# Mutating a nanobody against a Hymenobacter Hpt domain-containing protein

The starting design is a 125-residue nanobody (VHH) that lays its third binding loop, CDR3, across helices of an Hpt domain-containing protein from Hymenobacter.

Target sequence, possibly one domain of the protein: MLARGRVRQNASAPPAPPTTTTIMVFSSPHPAPEVPLYHFDRLGRLGQNPAVVREIKALFVQLVPGQVRELKLAVEAGEWLAAEQGAHSLKSMFGNLGMDEIVAQLRQVEDLARQGTDQRQQQLIVQAIDHTATVVAQCFTQDLQPAH

Starting nanobody: DVQLVESGGGLVQPGGSLRLSCAASGRTFGIYTMGWFRQAPGKAREFVVAITDDGRINDAVSLEGRFTISRDNAKNTVYLQINSLRPEDTAVYYCASSRVRGTTVEGLDFYYQYWGQGTLVTVSS

Modelled complex:
Amino acid sequence: MLARGRVRQNASAPPAPPTTTTIMVFSSPHPAPEVPLYHFDRLGRLGQNPAVVREIKALFVQLVPGQVRELKLAVEAGEWLAAEQGAHSLKSMFGNLGMDEIVAQLRQVEDLARQGTDQRQQQLIVQAIDHTATVVAQCFTQDLQPAH
Amino acid sequence: DVQLVESGGGLVQPGGSLRLSCAASGRTFGIYTMGWFRQAPGKAREFVVAITDDGRINDAVSLEGRFTISRDNAKNTVYLQINSLRPEDTAVYYCASSRVRGTTVEGLDFYYQYWGQGTLVTVSS
């Protein structure tokens, strides 16, 4: 077991509260405008074709969660060649969905696996990737359902 | 669990022809699509052509039909015939295969689960 210092907690320092006045704020529970979690713009004309987009969503649901699970197991087992190869192969799917942060995380896992080091950091990164992939797969599964 | 090995690359003259091969081994049962991609120096990898196990071909329109694919299912081998070679065809050519059926996504690299190491084609100018 490799210890790499403290796993970071969520630091939630409380903000300094306003002292007396109430505020009114407003924005109802809508989220602030955010960068989309995924997009199809890098596919050019193909990303503008609904049939292509539906097939990509189906392909993601069919392949990606299993591939992420295999990567997770490889990192947990210290199987570094498998981890490197798994991280490498996932970069293309996420890259074509515009998910650059995930691609950067996969590159980091790929590099650490090539060195055979920082297993705990790799596990944390892959756990975050797994969470995001699960959310995207759920969105795609819903999108693929027939209309009511 | 599938290994792909390309062969047949080399140095050719402009206007010439070349035939690449890709042999699949290992757990080859159930491979639906085999295809070719290429990557020129400094460029993104791009789709060339693919063929399904029942013979349907999907090719990149920009290549003007100069690239012909064929497949021998008994040998688990696909071939890429490249005609009228141009210096811009200089690239590493990769074989790829997929176990998943697709119709509109066969030109996308993430459709393919297995990749060869590539074979270099150089077209002298």

All structures here are predicted, and every binding outcome is computed from them rather than measured. Residues are numbered sequentially along each chain, not by an antibody scheme.

Binder Phe110 sits among target Ile56, Leu59, Ser92, Met93 and Asn96. Around it, binder Val100, Leu108, Tyr111 and Gln113 cover a largely hydrophobic surface that includes target Leu43, Leu59 and Leu63. Hydrogen bonds run from binder Thr103 and Thr104 to target Glu55, and from binder Asp109 to target Ser92.

Each trial mutates the baseline, meaning the best nanobody so far, and is judged against it.

## Trial 1: Val100→Glu, Arg101→Thr, Gly102→Gln

Binder Val100 rests against target Leu59, Gln62 and Leu63, while Arg101 and Gly102 only graze target Glu55. Changing them to glutamate, threonine and glutamine gives a far poorer predicted binder.

No reliable pose emerges. A charge beside two leucines is a plausible cause, although the three mutations cannot be separated. The baseline stands.

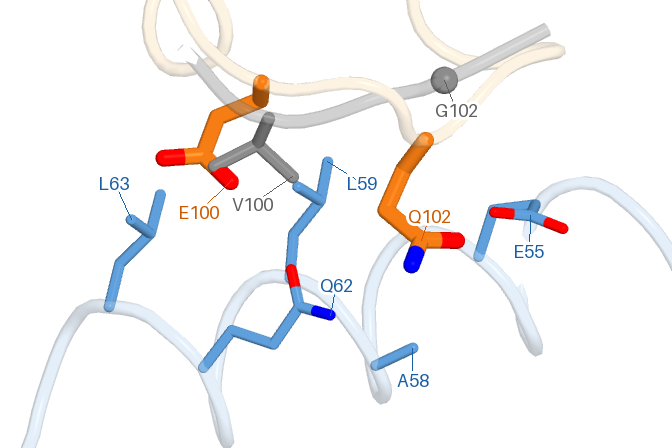
Val100→Glu and Gly102→Gln near target Glu55, Leu59, Gln62 and Leu63, with old side chains gray, new ones orange and target residues blue. Dashes in these pictures mark polar contacts in a single prediction; the description keeps to bonds found in a majority of the models.

## Trial 2: Asn58→Glu, Thr104→Tyr, Leu108→Phe

Asn58, in CDR2, has no lasting contact with the target. Binder Thr104 touches target Val52 and hydrogen-bonds to Glu55, and binder Leu108 meets target Leu43 and Ile56. The variant is a better predicted binder, and all three mutations are carried forward.

Tyr104 keeps the backbone hydrogen bond to target Glu55 and gives up the side-chain one, lying instead across Ala51, Val52 and Glu55. Phe108 contacts target Leu43 and Leu46, while Glu58 has no steady partner. The larger rings probably cover the helical surface more fully, but neither is tested alone.

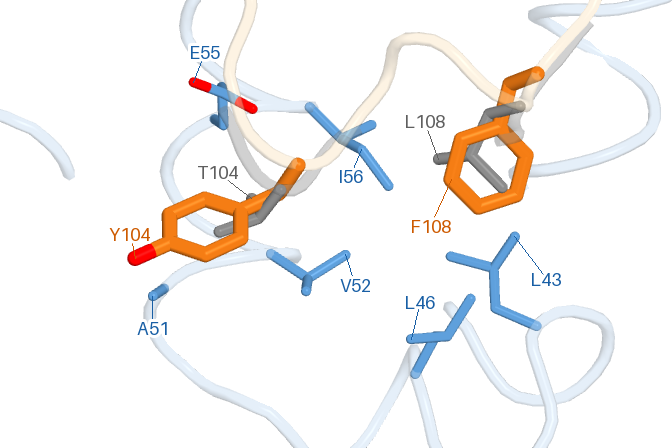
Thr104→Tyr and Leu108→Phe with target Leu43, Leu46, Ala51, Val52, Glu55 and Ile56.

## Trial 3: Val100→Tyr, Phe110→Glu, Gln113→Ala

Binder Val100 and Gln113 both touch target Leu63, with Val100 also reaching Leu59, and binder Phe110 occupies its site by target Ile56, Leu59 and Met93. This combination is a much poorer predicted binder and is dropped.

The nanobody cannot be placed with confidence. The likeliest cause is glutamate at 110, which replaces a well-packed ring with a charge that is costly to bury, though the other mutations may contribute.

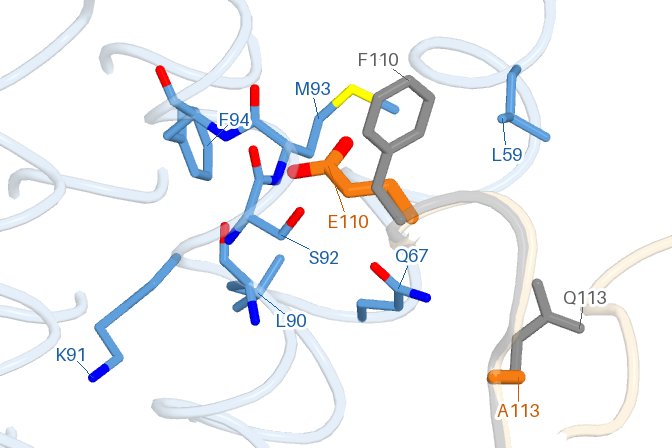
Phe110→Glu and Gln113→Ala, overlaid on the baseline pose, with target Leu59, Gln67, Ser92 and Met93.

## Trial 4: Tyr104→Leu, Phe108→Tyr, Asp109→Leu

In the baseline, Tyr104 covers target Ala51, Val52 and Glu55, Phe108 meets target Leu43 and Leu46, and Asp109 hydrogen-bonds to target Ser92. The result is a far poorer predicted binder, so nothing is kept.

There is no trustworthy pose to inspect. Leucine offers neither a flat ring at 104 nor a hydrogen-bonding side chain at 109, and position 108 gains a polar group. Any of these could matter.

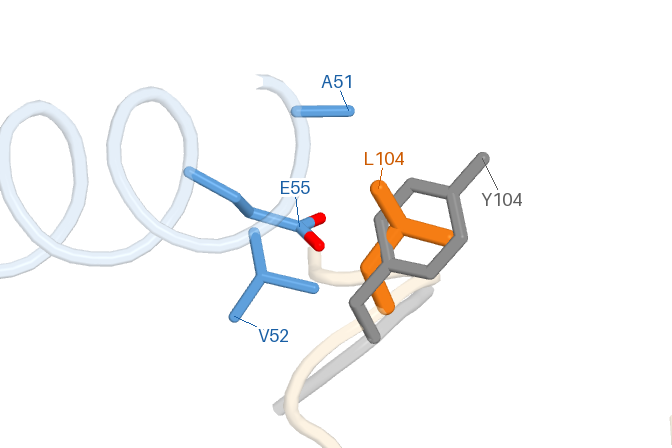
Tyr104→Leu beside target Ala51, Val52 and Glu55.

## Trial 5: Phe108→Tyr

Here the only change is a hydroxyl added to binder Phe108, the ring against target Leu43 and Leu46. That alone makes a much poorer predicted binder, and phenylalanine stays.

Tyrosine touches the same leucines, so the contacts do not explain the loss. Its hydroxyl may be shielded from water without finding a partner. This mutation could also account for much of trial 4.

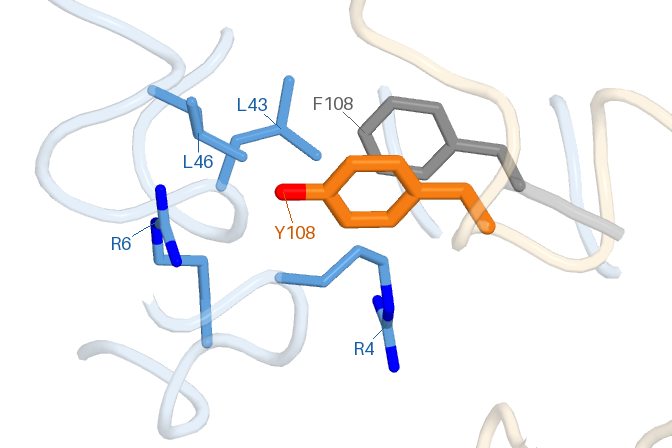
Phe108→Tyr with target Arg4, Arg6, Leu43 and Leu46.

## Trial 6: Val100→Thr, Phe108→Trp, Phe110→Val

All three binder residues make hydrophobic contacts: Val100 with target Leu59 and Leu63, Phe108 with target Leu43 and Leu46, and Phe110 with the site around target Met93. A far poorer predicted binder results, leaving the baseline unchanged.

Its pose is uncertain. Threonine adds polarity, tryptophan may be too bulky, and valine probably underfills the space at 110, but their separate effects are unknown.

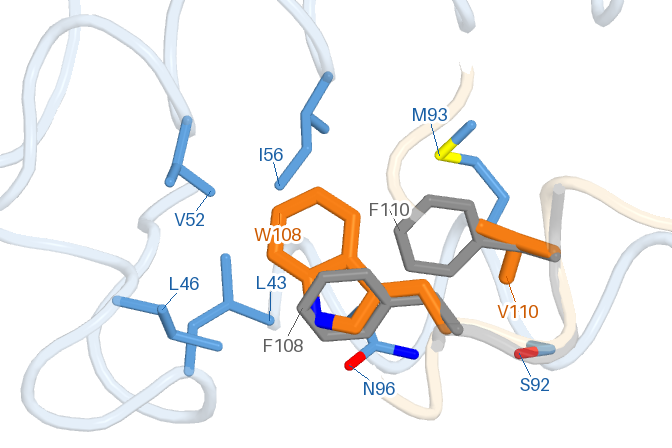
Phe110→Val and Phe108→Trp, overlaid on the baseline pose, with target Leu43, Leu46, Ile56, Met93 and Asn96.

## Trial 7: Phe108→Ile, Phe110→Tyr, Tyr111→Phe

Binder Phe108 lies on target Leu43 and Leu46, Phe110 spans target Ile56, Leu59, Ser92, Met93 and Asn96, and Tyr111 leans on target Leu59. The mutant is a much poorer predicted binder and is discarded.

The nanobody shifts, and Ile108 merely brushes target Ile56. Tyr110 retains only target Leu59 and Met93, and binder Asp109 loses its hydrogen bond to target Ser92. Phe111 still meets target Leu59. This suggests a poorer fit at 108 and 110, without isolating either.

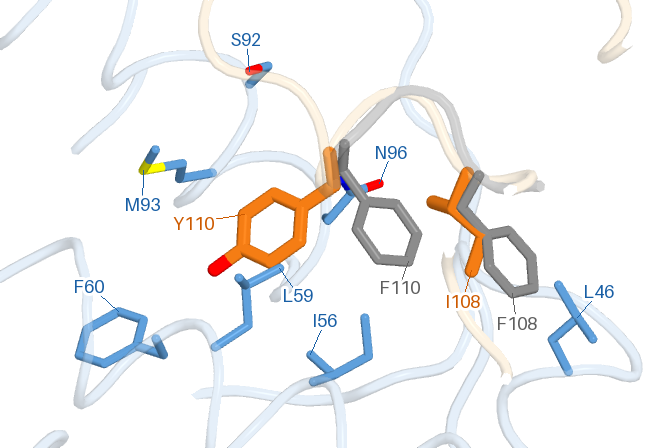
Phe110→Tyr and Phe108→Ile, with the baseline overlaid on the new pose, near target Leu46, Ile56, Leu59, Ser92 and Met93.

## Trial 8: Gly107→Trp

Binder Gly107 has no side chain and no persistent target contact. With tryptophan there, the nanobody is a better predicted binder and becomes the baseline.

Trp107 reaches target Val7 and Leu46. The pose adjusts, bringing binder Val105 against target Ile56, and binder Phe108 against target Val52 and Ile56. Meanwhile, binder residues 103, 104 and 105 lose their backbone hydrogen bonds to target Glu55. The added nonpolar packing apparently outweighs that loss.

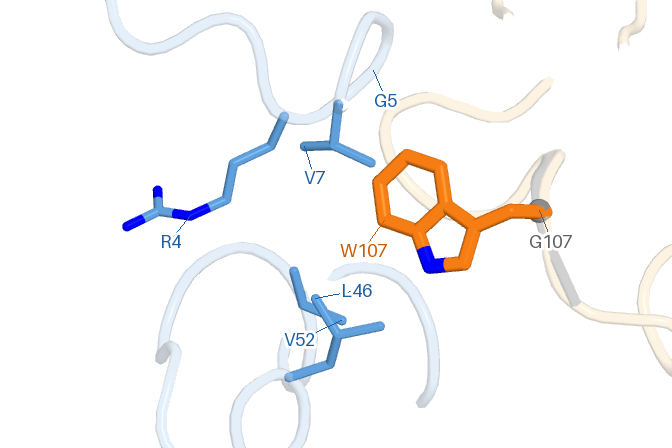
Gly107→Trp, with the earlier binder overlaid on the new pose, near target Val7, Leu46 and Val52.

## Trial 9: Phe29→Ser, Val105→Ile

Phe29, in CDR1, makes no regular contact with the target, whereas binder Val105 touches target Glu55 and Ile56. Together the mutations yield a better predicted binder, and both are kept.

Ile105 lies against target Glu55 and Leu59. In the shifted pose, binder Thr103 and Tyr104 regain their backbone hydrogen bonds to target Glu55, while binder Phe108 leaves target Ile56. Isoleucine's extra carbon may seat the loop better, though an indirect effect of Ser29 cannot be excluded.

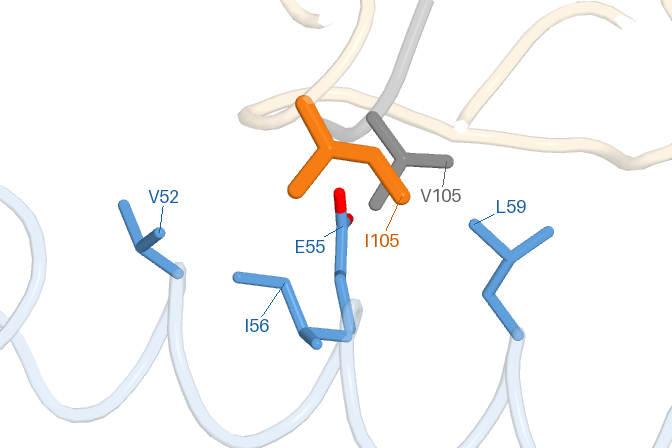
Val105→Ile with target Val52, Glu55, Ile56 and Leu59.

## Trial 10: Thr103→Arg

Binder Thr103 holds target Glu55 through a backbone hydrogen bond. The arginine variant is about as good a predicted binder as the baseline, so threonine remains.

The backbone bond persists, and no salt bridge appears. Placing a positive charge near a glutamate does not guarantee that the two will pair.

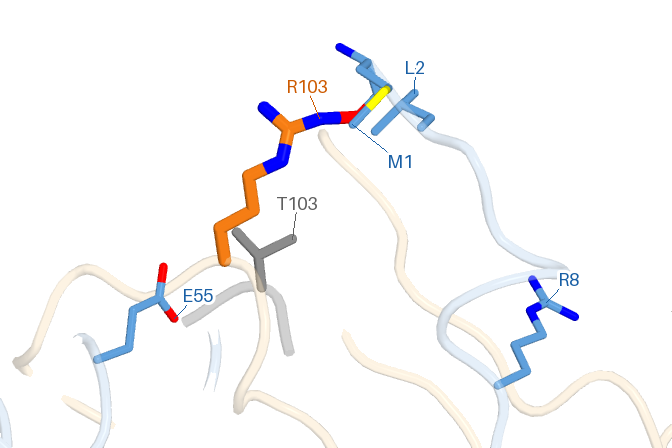
Thr103→Arg with target Met1, Leu2, Arg8 and Glu55.

## Trial 11: Ile105→Thr

Binder Ile105 sits against target Glu55 and Leu59. Threonine makes the nanobody a poorer predicted binder and is not adopted.

Thr105 keeps both neighbours and adds a hydrogen bond to target Glu55. The pose moves, with binder Val61 meeting target Arg6 and binder Phe108 losing target Val52. The new bond seemingly fails to repay the loss of nonpolar bulk.

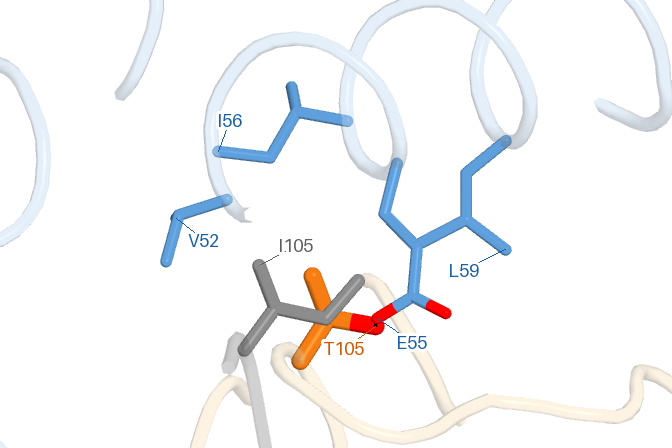
Ile105→Thr with target Val52, Glu55, Ile56 and Leu59.

## Trial 12: Gly30→Asp, Glu106→Leu

Neither Gly30 in CDR1 nor Glu106 in CDR3 consistently touches the target. As a predicted binder the variant is essentially unchanged, and the baseline holds.

The new side chains find no steady partners either. With a shift in pose, binder Thr103 gains a hydrogen bond to target Glu55 and binder Val100 loses target Gln62, changes that may offset each other.

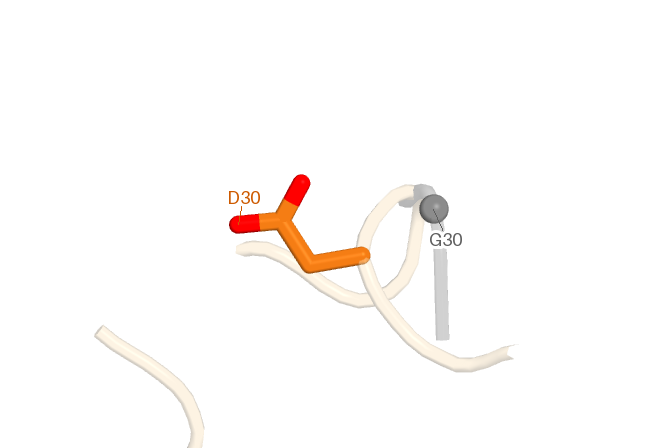
Gly30→Asp, with no target residue near enough to draw.

## Trial 13: Asp59→Phe

Binder Asp59, in CDR2, lacks any stable target contact. Phenylalanine gives a comparable predicted binder and is not carried forward.

The pose shifts, but the ring does not settle on the target. Added hydrophobic bulk presumably helps only where it has a surface to rest on.

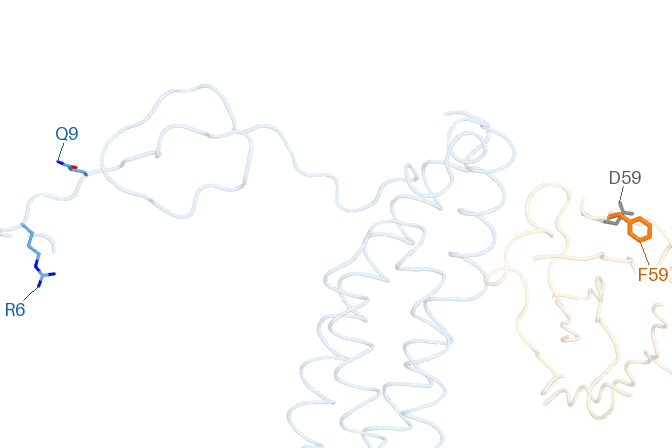
Asp59→Phe with target Arg6 and Gln9.

## Trial 14: Asp59→Gln, Thr103→Tyr

Binder Asp59 has no steady partner on the target, and binder Thr103 makes its backbone hydrogen bond to target Glu55. This pair of mutations produces a far poorer predicted binder and is dropped.

Gln59 stays unengaged. In the altered pose, Tyr103 only skims target Glu55, and binder Tyr104 loses both its backbone bond and its packing there. Since position 59 accepts phenylalanine, Tyr103 is the likelier cause. Arginine is tolerated at 103, so the rigid ring may matter more than size alone.

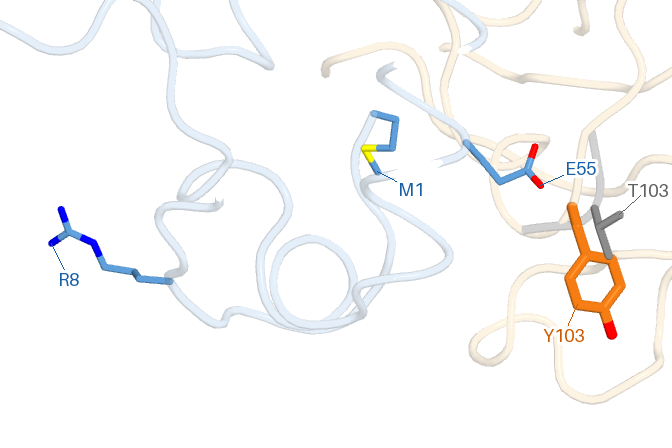
Thr103→Tyr with target Met1, Arg8 and Glu55.

## Trial 15: Trp107→Tyr

In the baseline, binder Trp107 rests on target Leu46. The tyrosine variant is neither a clearly better nor a clearly poorer predicted binder, and tryptophan stays.

Tyr107 keeps that contact despite a shift in pose, suggesting that either aromatic ring can cover this spot.

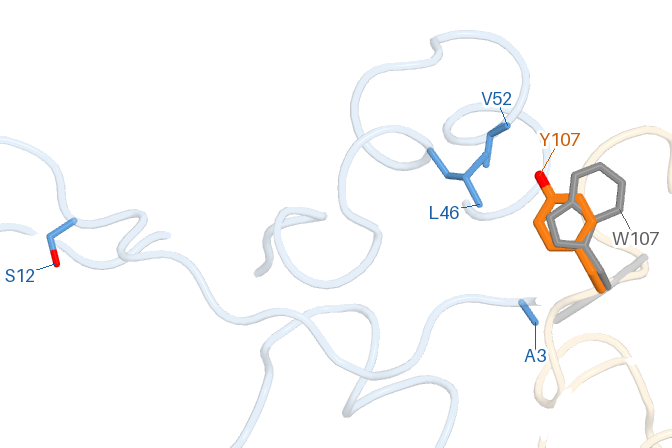
Trp107→Tyr with target Ala3, Ser12, Leu46 and Val52.

## The final design

The best design is the one from trial 9, a far better predicted binder than the start: DVQLVESGGGLVQPGGSLRLSCAASGRTSGIYTMGWFRQAPGKAREFVVAITDDGRIEDAVSLEGRFTISRDNAKNTVYLQINSLRPEDTAVYYCASSRVRGTYIEWFDFYYQYWGQGTLVTVSS

It carries Phe29→Ser, Asn58→Glu, Thr104→Tyr, Val105→Ile, Gly107→Trp and Leu108→Phe. Its interface is confidently predicted and still dominated by CDR3. Binder Glu58, unpaired when first introduced, forms a salt bridge with target Arg8 in this model, though no trial isolates its value.

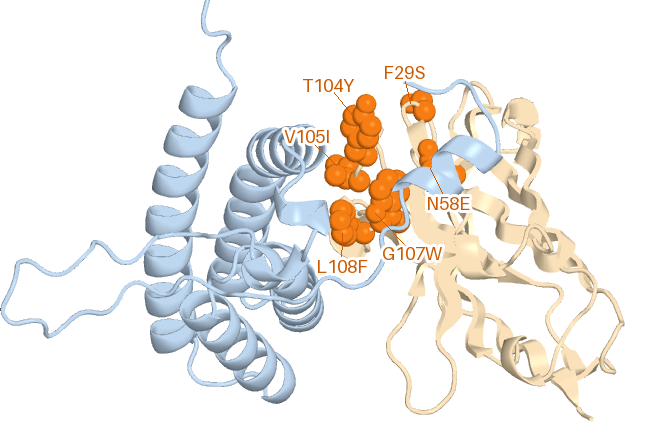
The final complex, with the target pale blue, the nanobody pale orange and side chains that differ from the start as orange spheres.

## What this target wants from a binder

The predictions favor a CDR3 that spreads nonpolar side chains over the target's helices. They favor phenylalanine at binder 108, against target Leu43, Leu46 and Val52, and tryptophan or tyrosine at 107, over target Leu46. Phenylalanine also appears preferred at 110, between target Ile56, Leu59 and Met93, although it is only ever replaced alongside other mutations. With the same caveat, the predictions favor tyrosine at 104 and valine at 100. At 105, isoleucine does better than polar threonine.

The best model also keeps backbone hydrogen bonds from binder 103 and 104 to target Glu55, and the bond from binder Asp109 to target Ser92.

The predictions argue against a hydroxyl on the ring at 108 and, less directly, against tyrosine at 103, polar residues at 100, and small or polar residues at 110. Mutations at binder 30, 59 and 106, which make no steady contact with the target, bring no predicted gain.